# Reading a minibinder interface with a YceI-like protein

The target is a lipid/polyisoprenoid-binding YceI-like domain-containing protein from Burkholderiales.

Target sequence: MARLVPGQGRIAFVTKQMGVPVEGTFQRFDAQIAFDPKKPEGGSVALQIDVGSATLGLPQSDAELPKPAWFDAARFPKASFQSNAIKATGGGHFEVMGKLTIKGTAQNVTVPVDIAQSGGQSVATGTLTLQRLAFKVGDGEWTDTSMVGDDVQVQFKLVLTGLGPL

Starting minibinder, the first parent: IVRQFERLIRLFRNHPDHKKIVEKHLRKYKEGKLTDDQAQRLIDFMDVVYERMKGRGEIPPDAS

Here is the predicted structure of the unmutated complex.
């Protein structure tokens, strides 16, 4: 079973605020990874993100993110991903299919992942574009996408030990 | 609330796309489609956007 290296890795999200791209990060997340790169079909990936750890780098903005209109962290403290299929696409590239749950809404997603290995560590990276309104993130007045765009680009880097060789 | 929208329209005077967005939400407010609380949250957000743009040098200094 692979393990996240504490204090390394990153999960970022990019939104457009009135057309201006803005990047936030989730400060706390954890993963359970049972994955052999040579036998990817038998693997599993689970990821939990503490949505209360989201930051845009501005305290006033950060205070809004856990509120009911956004993540509603009191009711839904964690976003989660659970894989149901993993396929190799060649050259250290994989597709991880699974269920992403945010704010109580589940959506099936396919996550392209690149894995590079060096010095006993594996680095998994990728980008996934989501529609925030499909998860009801930013309801009420925030459904007007001219203020905050519907597309949210999630960028991740996970640093792992205990993953088998590619 | 109307005055705060009008101030934002002036602040975005050299950014037509942003100005149009502020004007749209002022119209929604005047038509009763936004509560006072909703309008205030949008105003506070647009202030943050403006200040971020200013900090990035994206506000022309035509008043300069």
């Amino acid at each position: 079973m692979a393990r996240l290296v504490p204090g390394q890795g990153r999960i970022a999200f990019v939104t457009k605020q009135m057309g201006v791209p803005v990047e936030g990060t989730f400060q706390r997340f954890d993963a359970q990874i049972a994955f052999d790169p040579k036998k990817p079909e038998g693997g599993s990936v689970a990821l939990q993100i503490d949505v209360g750890s989201a930051t845009l780098g501005l305290p006033q903005s950060d205070a809004e993110l856990p509120k009911p209109a956004w993540f509603d962290a009191a009711r839904f403290p964690k976003a989660s991903f659970q894989s149901n299929a993993i396929k190799a696409t060649g050259g250290g590239h994989f597709e991880v299919m699974g269920k992403l749950t945010i704010k109580g809404t589940a959506q099936n997603v396919t996550v392209p992942v690149d894995i590079a290995q060096s010095g006993g560590q594996s680095v998994a990276t990728g980008t996934l574009t989501l529609q925030r309104l499909a998860f009801k993130v930013g309801d009420g007045e925030w459904t007007d996408t001219s203020m905050v765009g519907d597309d949210v680009q999630v960028q991740f880097k996970l640093v792992l030990t205990g993953l088998g060789p590619l | 609330i109307v005055r705060q929208f009008e101030r934002l329209i002036r602040l975005f005077r050299n950014h037509p796309d942003h100005k149009k967005i502020v004007e749209k939400h002022l119209r929604k407010y005047k038509e009763g489609k936004l509560t006072d609380d909703q309008a205030q949250r949008l105003i506070d957000f647009m202030d943050v956007v403006y200040e971020r743009m200013k900090g990035r040098g994206e506000i022309p200094p035509d008043a300069s």

Every structure and change in binding here comes from a computer model's assessment of predicted complexes, and none is measured.

## Helix 3 and the target's strands

Round 1. What happens with F45->N, on the binder's helix 3?

Result: The edit is predicted to impair binding, so the parent stays. F45 lies against target Q17, W142, M147 and V148. Asparagine hydrogen-bonds to Q17 and still touches W142 and M147, but no longer reaches V148. A small polar amide is probably a poor cover for this largely hydrophobic patch.

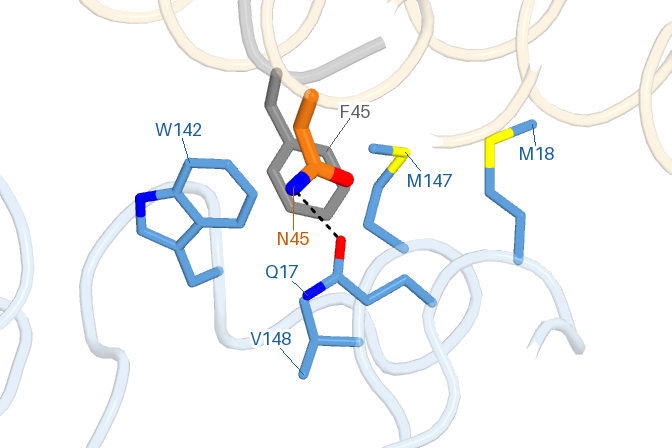
F45->N near target Q17, W142, M147 and V148, with the old side chain gray, the new one orange and target residues blue. In every panel, a dashed line is a polar contact in that particular model; some don't hold up in repeat predictions, and the text doesn't count them.

Round 2. How do R41->N and V48->W, both on helix 3, fare together?

Result: The modelled interaction gets much weaker, and both are dropped. Binder W48 reaches target Q17, V22 and L58, where valine only grazed the surface. Position 41 trades its salt bridge with target E141 for a hydrogen bond to E64, and helix 2 loses hydrogen bonds to target M18 and S146. Such distant changes suggest that the whole binder shifts, though either edit could be responsible.

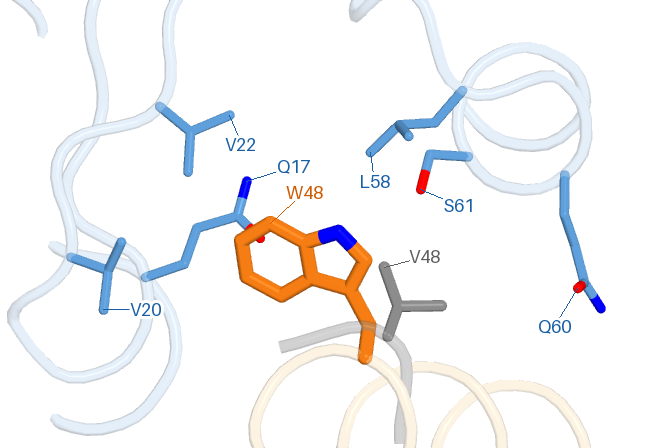
V48->W among target Q17, V22, L58 and Q60.

Round 3. What about R52->I on helix 3, with E58->L in the following loop?

Result: The pair is expected to enhance affinity and becomes the parent. R52 hydrogen-bonds to target Q17 and touches V22, whereas isoleucine rests on target L58. Binder V49 also picks up Q17. Hydrophobic packing is a plausible reason, since binder position 58 has no lasting target contact either way, but neither edit is tried alone.

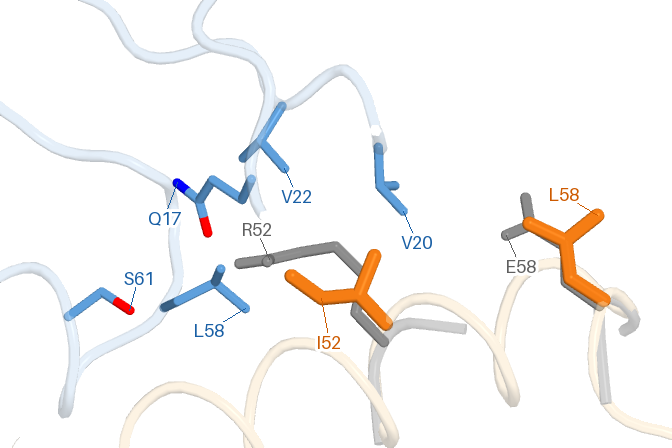
R52->I and E58->L, with target Q17, V22 and L58.

## Helix 2 and the target's loops

Round 4. What follows from I21->V on helix 2 and L34->E in the next loop?

Result: Predicted affinity falls sharply, and the parent stands. I21 spans target M18 and S146, while the shorter valine reaches only M18. Binder K24 and H25 also lose their hydrogen bonds to target S146 and D144. L34 only brushes target E141, and glutamate finds no stable partner. Lost reach or added negative charge near an acidic surface could each contribute.

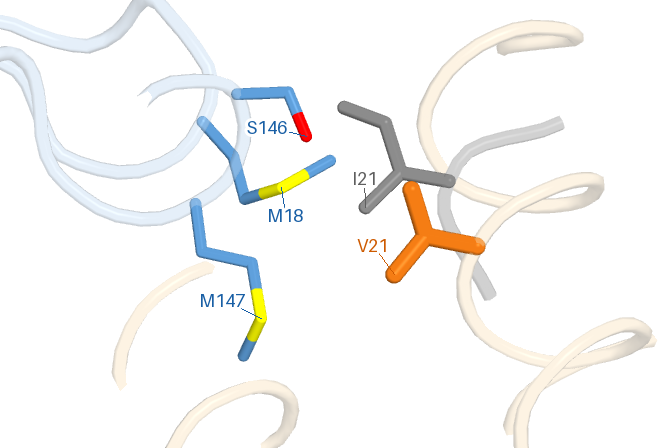
I21->V facing target M18, S146 and M147.

Round 5. How does the interface respond to K24->N on helix 2, plus D44->H and M46->L on helix 3?

Result: The set is predicted to impair binding severely and is discarded. N24 gives up lysine's salt bridge to target D144 and hydrogen bond to S146, and position 44 loses a marginal contact with target Q60. L46 still meets target M18 and M147, though its branched shape may fit less well than flexible methionine. This round cannot separate the three effects.

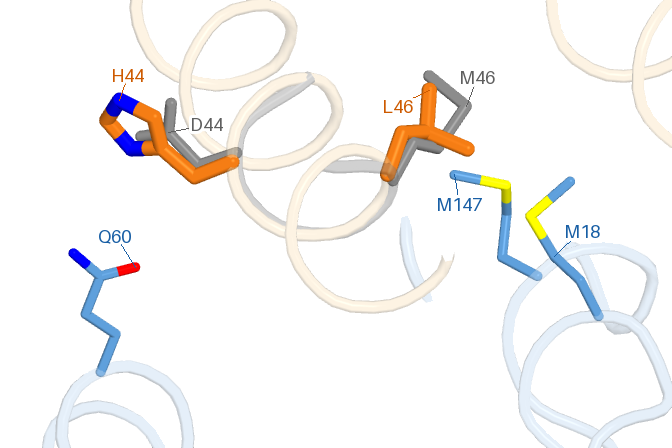
M46->L and D44->H, with target M18, Q60 and M147.

Round 6. What do H25->N on helix 2 and Q38->N and D44->P on helix 3 do?

Result: They are expected to reduce affinity, so none is kept. H25 hydrogen-bonds to target D144 and leans on M147, but asparagine only skims M147. Binder K28 loses its salt bridge to D144, while N38 gains a hydrogen bond to target E141. The looser hold on D144 may matter, as may proline's tendency to disrupt a helix.

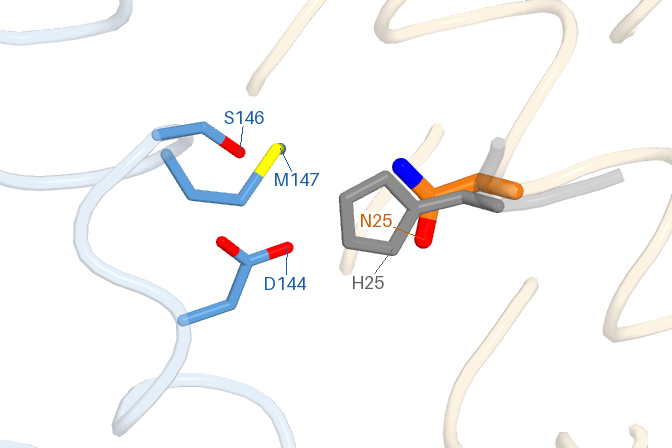
H25->N beside target D144, S146 and M147.

Round 7. Does H18->Q, alone on helix 2, make a difference?

Result: The modelled interaction gets stronger, and Q18 joins the parent. Both histidine and glutamine sit against target M18 and hydrogen-bond to its backbone, so the contacts do not explain the gain. The more flexible glutamine may make that bond with better geometry.

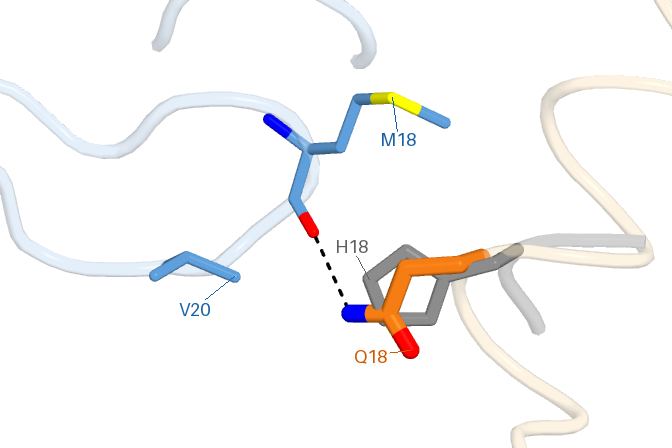
H18->Q next to target M18 and V20.

Round 8. What does K24->S do by itself?

Result: Predicted binding is essentially unchanged, and the parent keeps lysine. Serine forfeits both the salt bridge to target D144 and the hydrogen bond to S146, perhaps cheaply because water can satisfy such polar groups. Losing those same bonds is therefore unlikely to explain round 5 on its own.

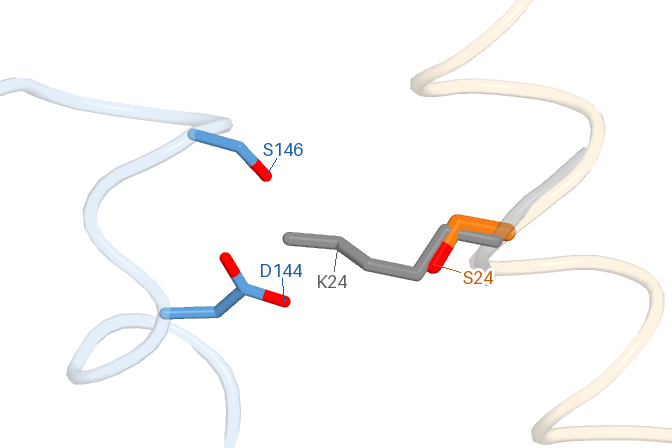
K24->S opposite target D144 and S146.

Round 9. And H25->M, one residue along?

Result: Expected affinity stays about level, so H25 remains. Methionine cannot reproduce the hydrogen bond to target D144, but it lies against both D144 and M147. Set beside the shorter asparagine of round 6, this suggests that filling the space matters more than making the bond.

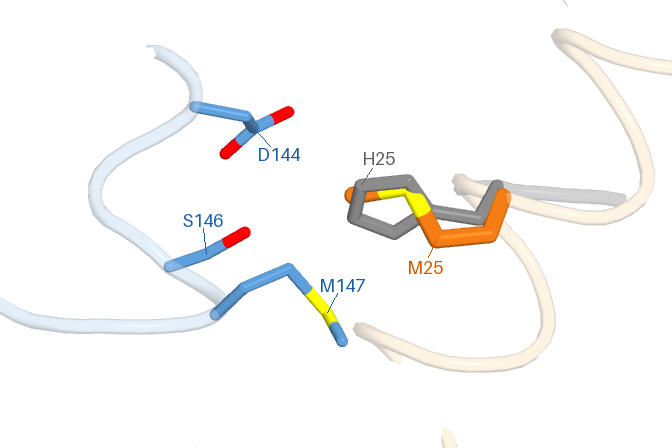
H25->M with target D144, S146 and M147.

## Where both helices meet the target

Round 10. How do K24->R, L34->D and Q38->F, running from helix 2 into helix 3, work together?

Result: The modelled interaction becomes far weaker, and the parent is retained. R24 preserves lysine's bonds, and F38 touches target W142 as well as E141. However, D34 puts a negative charge close to target E141, binder L42 loses contact with E141, and binder K28 loses its salt bridge to target D144. Repulsion is a reasonable suspect, especially as round 4 also places an acid at 34, but neither round isolates it.

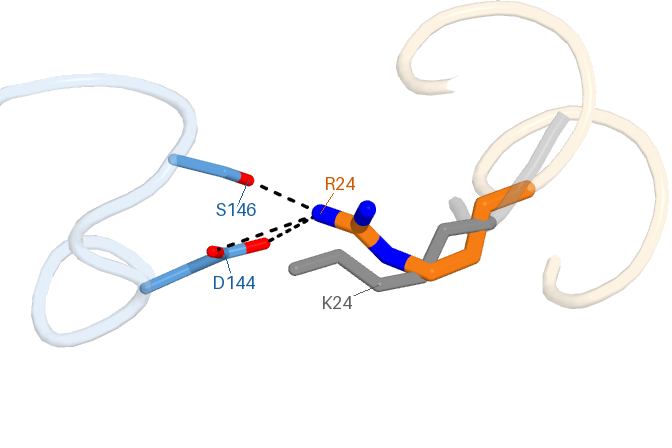
K24->R near target D144 and S146.

Round 11. What comes of Q18->I on helix 2 with V49->N on helix 3?

Result: This pair is predicted to impair binding and is set aside. Isoleucine's side chain cannot hydrogen-bond to the backbone of target M18 and hardly reaches that residue. N49 gains a hydrogen bond to target Q17 but gives up valine's packing against Q17 and M18. Binder F12 also parts from M18, so poorer burial of that methionine is the likely cost.

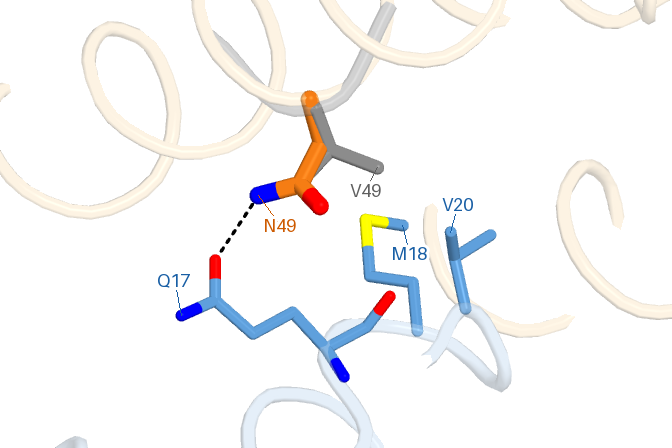
V49->N beside target Q17, M18 and V20.

Round 12. What is the effect of M46->W on helix 3?

Result: It is expected to reduce affinity greatly, and methionine stays. Tryptophan touches the same target residues, M18 and M147, but its neighbours rearrange. Binder F12 loses M18, binder F45 gains it, and binder V49 loses target Q17. The large, rigid ring probably disturbs a snug fit that methionine can bend to match.

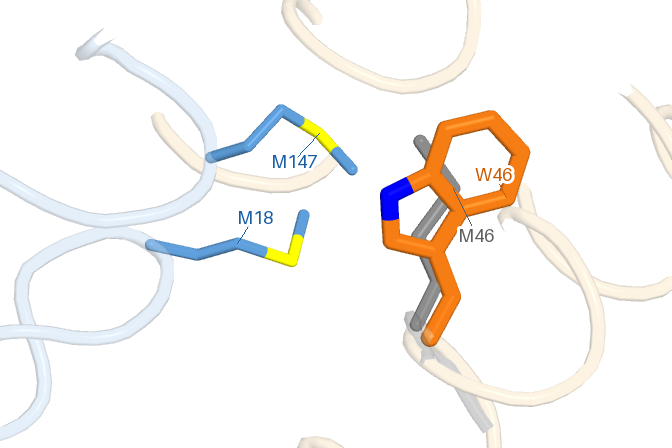
M46->W with target M18 and M147.

Round 13. What if helix 3 takes R41->Y, F45->L and M46->Y at once?

Result: Binding is predicted to be far weaker, and nothing carries forward. The variant cannot be placed reliably on the target, so its contacts are unknown. Tyrosine lacks the charge for R41's salt bridge to target E141, and another ring at 46 may repeat the trouble of round 12, but both explanations are conjecture.

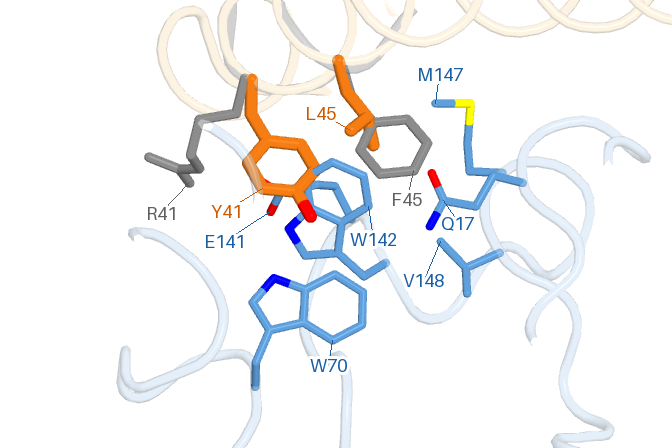
F45->L and R41->Y, with the variant laid onto the parent's pose, near target Q17, E141, W142 and M147.

Round 14. How does I21->K on helix 2 compare with the parent?

Result: The modelled interaction holds roughly steady, and isoleucine is kept. Lysine maintains contact with target M18 and S146 and also reaches M147, while binder K24 loses its hydrogen bond to S146. Lysine's long carbon chain can apparently stand in for a hydrophobic side chain here.

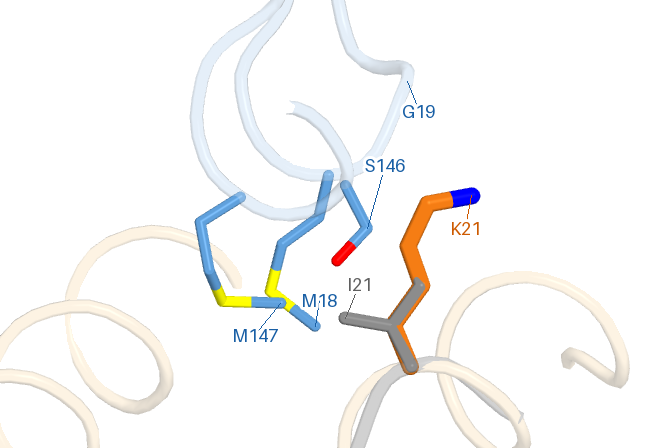
I21->K among target M18, S146 and M147.

## Helix 3 and its neighbours

Round 15. What happens with F45->L and Y50->V on helix 3, plus D62->N in the binder's tail?

Result: Together they are predicted to improve binding, and all three enter the parent. Leucine stays on target W142 and M147 while releasing Q17 and V148. Unlike the asparagine of round 1, it keeps this contact hydrophobic. Positions 50 and 62 have no persistent target contact before or after, so the contacts leave the gain unexplained. Still, L45 now looks an unlikely sole cause of the loss in round 13.

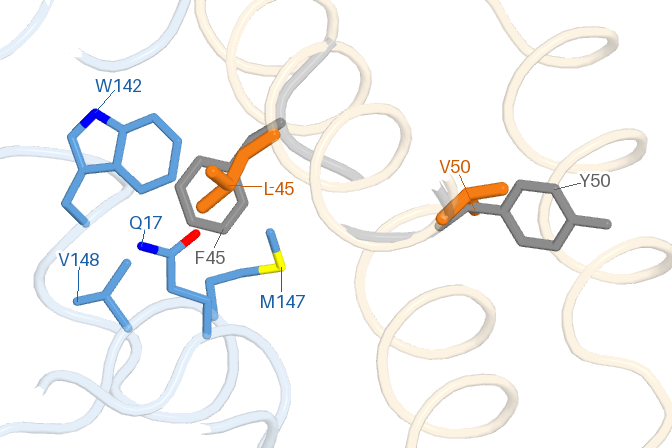
F45->L and Y50->V, with target Q17, W142, M147 and V148.

Round 16. What does M53->W do, farther along helix 3?

Result: Expected affinity drops, so the parent keeps M53. Both side chains rest on target V20, but with tryptophan present, binder I52 loses a contact it makes with target V22 in the parent. The extra bulk finds no new partner and may displace its neighbour.

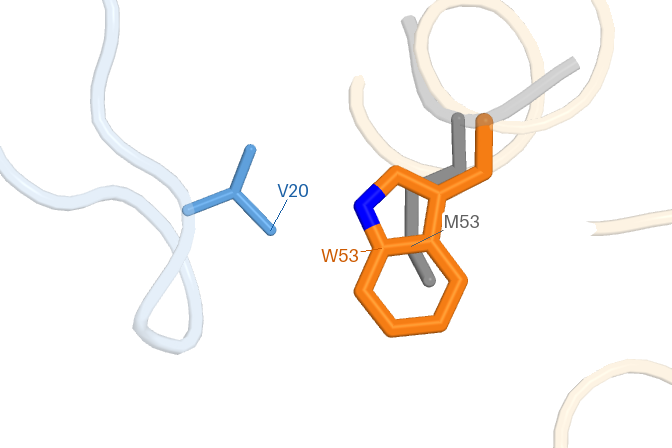
M53->W beside target V20.

Round 17. How do H25->Q on helix 2 and Q38->E on helix 3 fare?

Result: Little changes in predicted binding, and the parent stays. Q25 reproduces histidine's hydrogen bond to target D144 and its contact with M147. E38 still lies against target E141 despite their like charges. Either both edits are tolerated or their effects cancel.

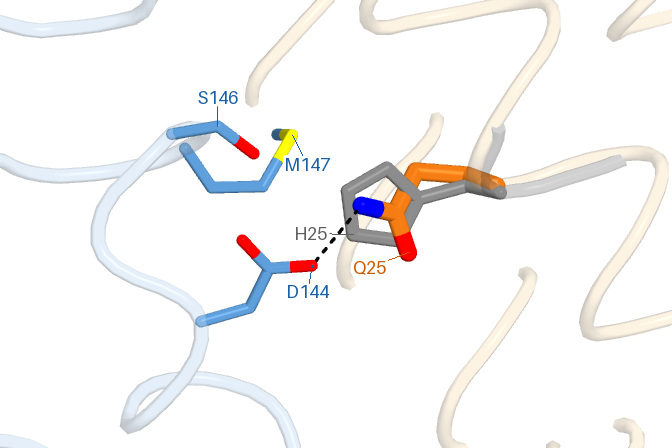
H25->Q facing target D144, S146 and M147.

## What this target wants from a binder

The best design of the series comes from round 15. It carries H18->Q, F45->L, Y50->V, R52->I, E58->L and D62->N, and is predicted to bind far more strongly than the start, through a confidently modelled interface.

Final sequence: IVRQFERLIRLFRNHPDQKKIVEKHLRKYKEGKLTDDQAQRLIDLMDVVVEIMKGRGLIPPNAS

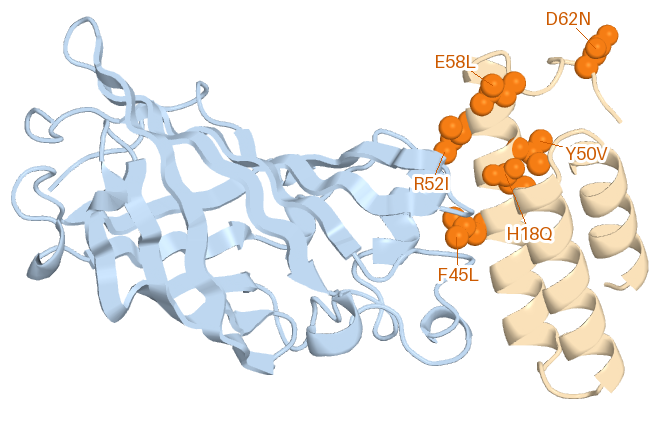
The final complex, with the target pale blue, the binder pale orange and side chains that differ from the start as orange spheres.

The predictions favor a close hydrophobic fit around target M18, W142 and M147, supplied by binder F12, I21, L42, L45, M46 and V49. Position 46 does best with flexible methionine, 45 with a hydrophobic side chain, and 21 with the reach of isoleucine or lysine. At binder position 18, glutamine is the preferred partner for the target's backbone. Farther along helix 3, I52 and M53 extend the nonpolar surface over target V20, V22 and L58, and R56 hydrogen-bonds to the backbone of target P21.

Binder K24, K28 and R41 complement the acidic target residues D144 and E141, though this polar edge is partly forgiving. Position 24 accepts serine, and 25 accepts methionine or glutamine, with little predicted change.

The predictions argue most clearly against tryptophan at binder positions 46 and 53 and asparagine at 45. With less certainty, because these edits come only in combinations, they also disfavor an acid at 34, replacing R41, shortening 21 or 25, proline at 44 and asparagine at 49.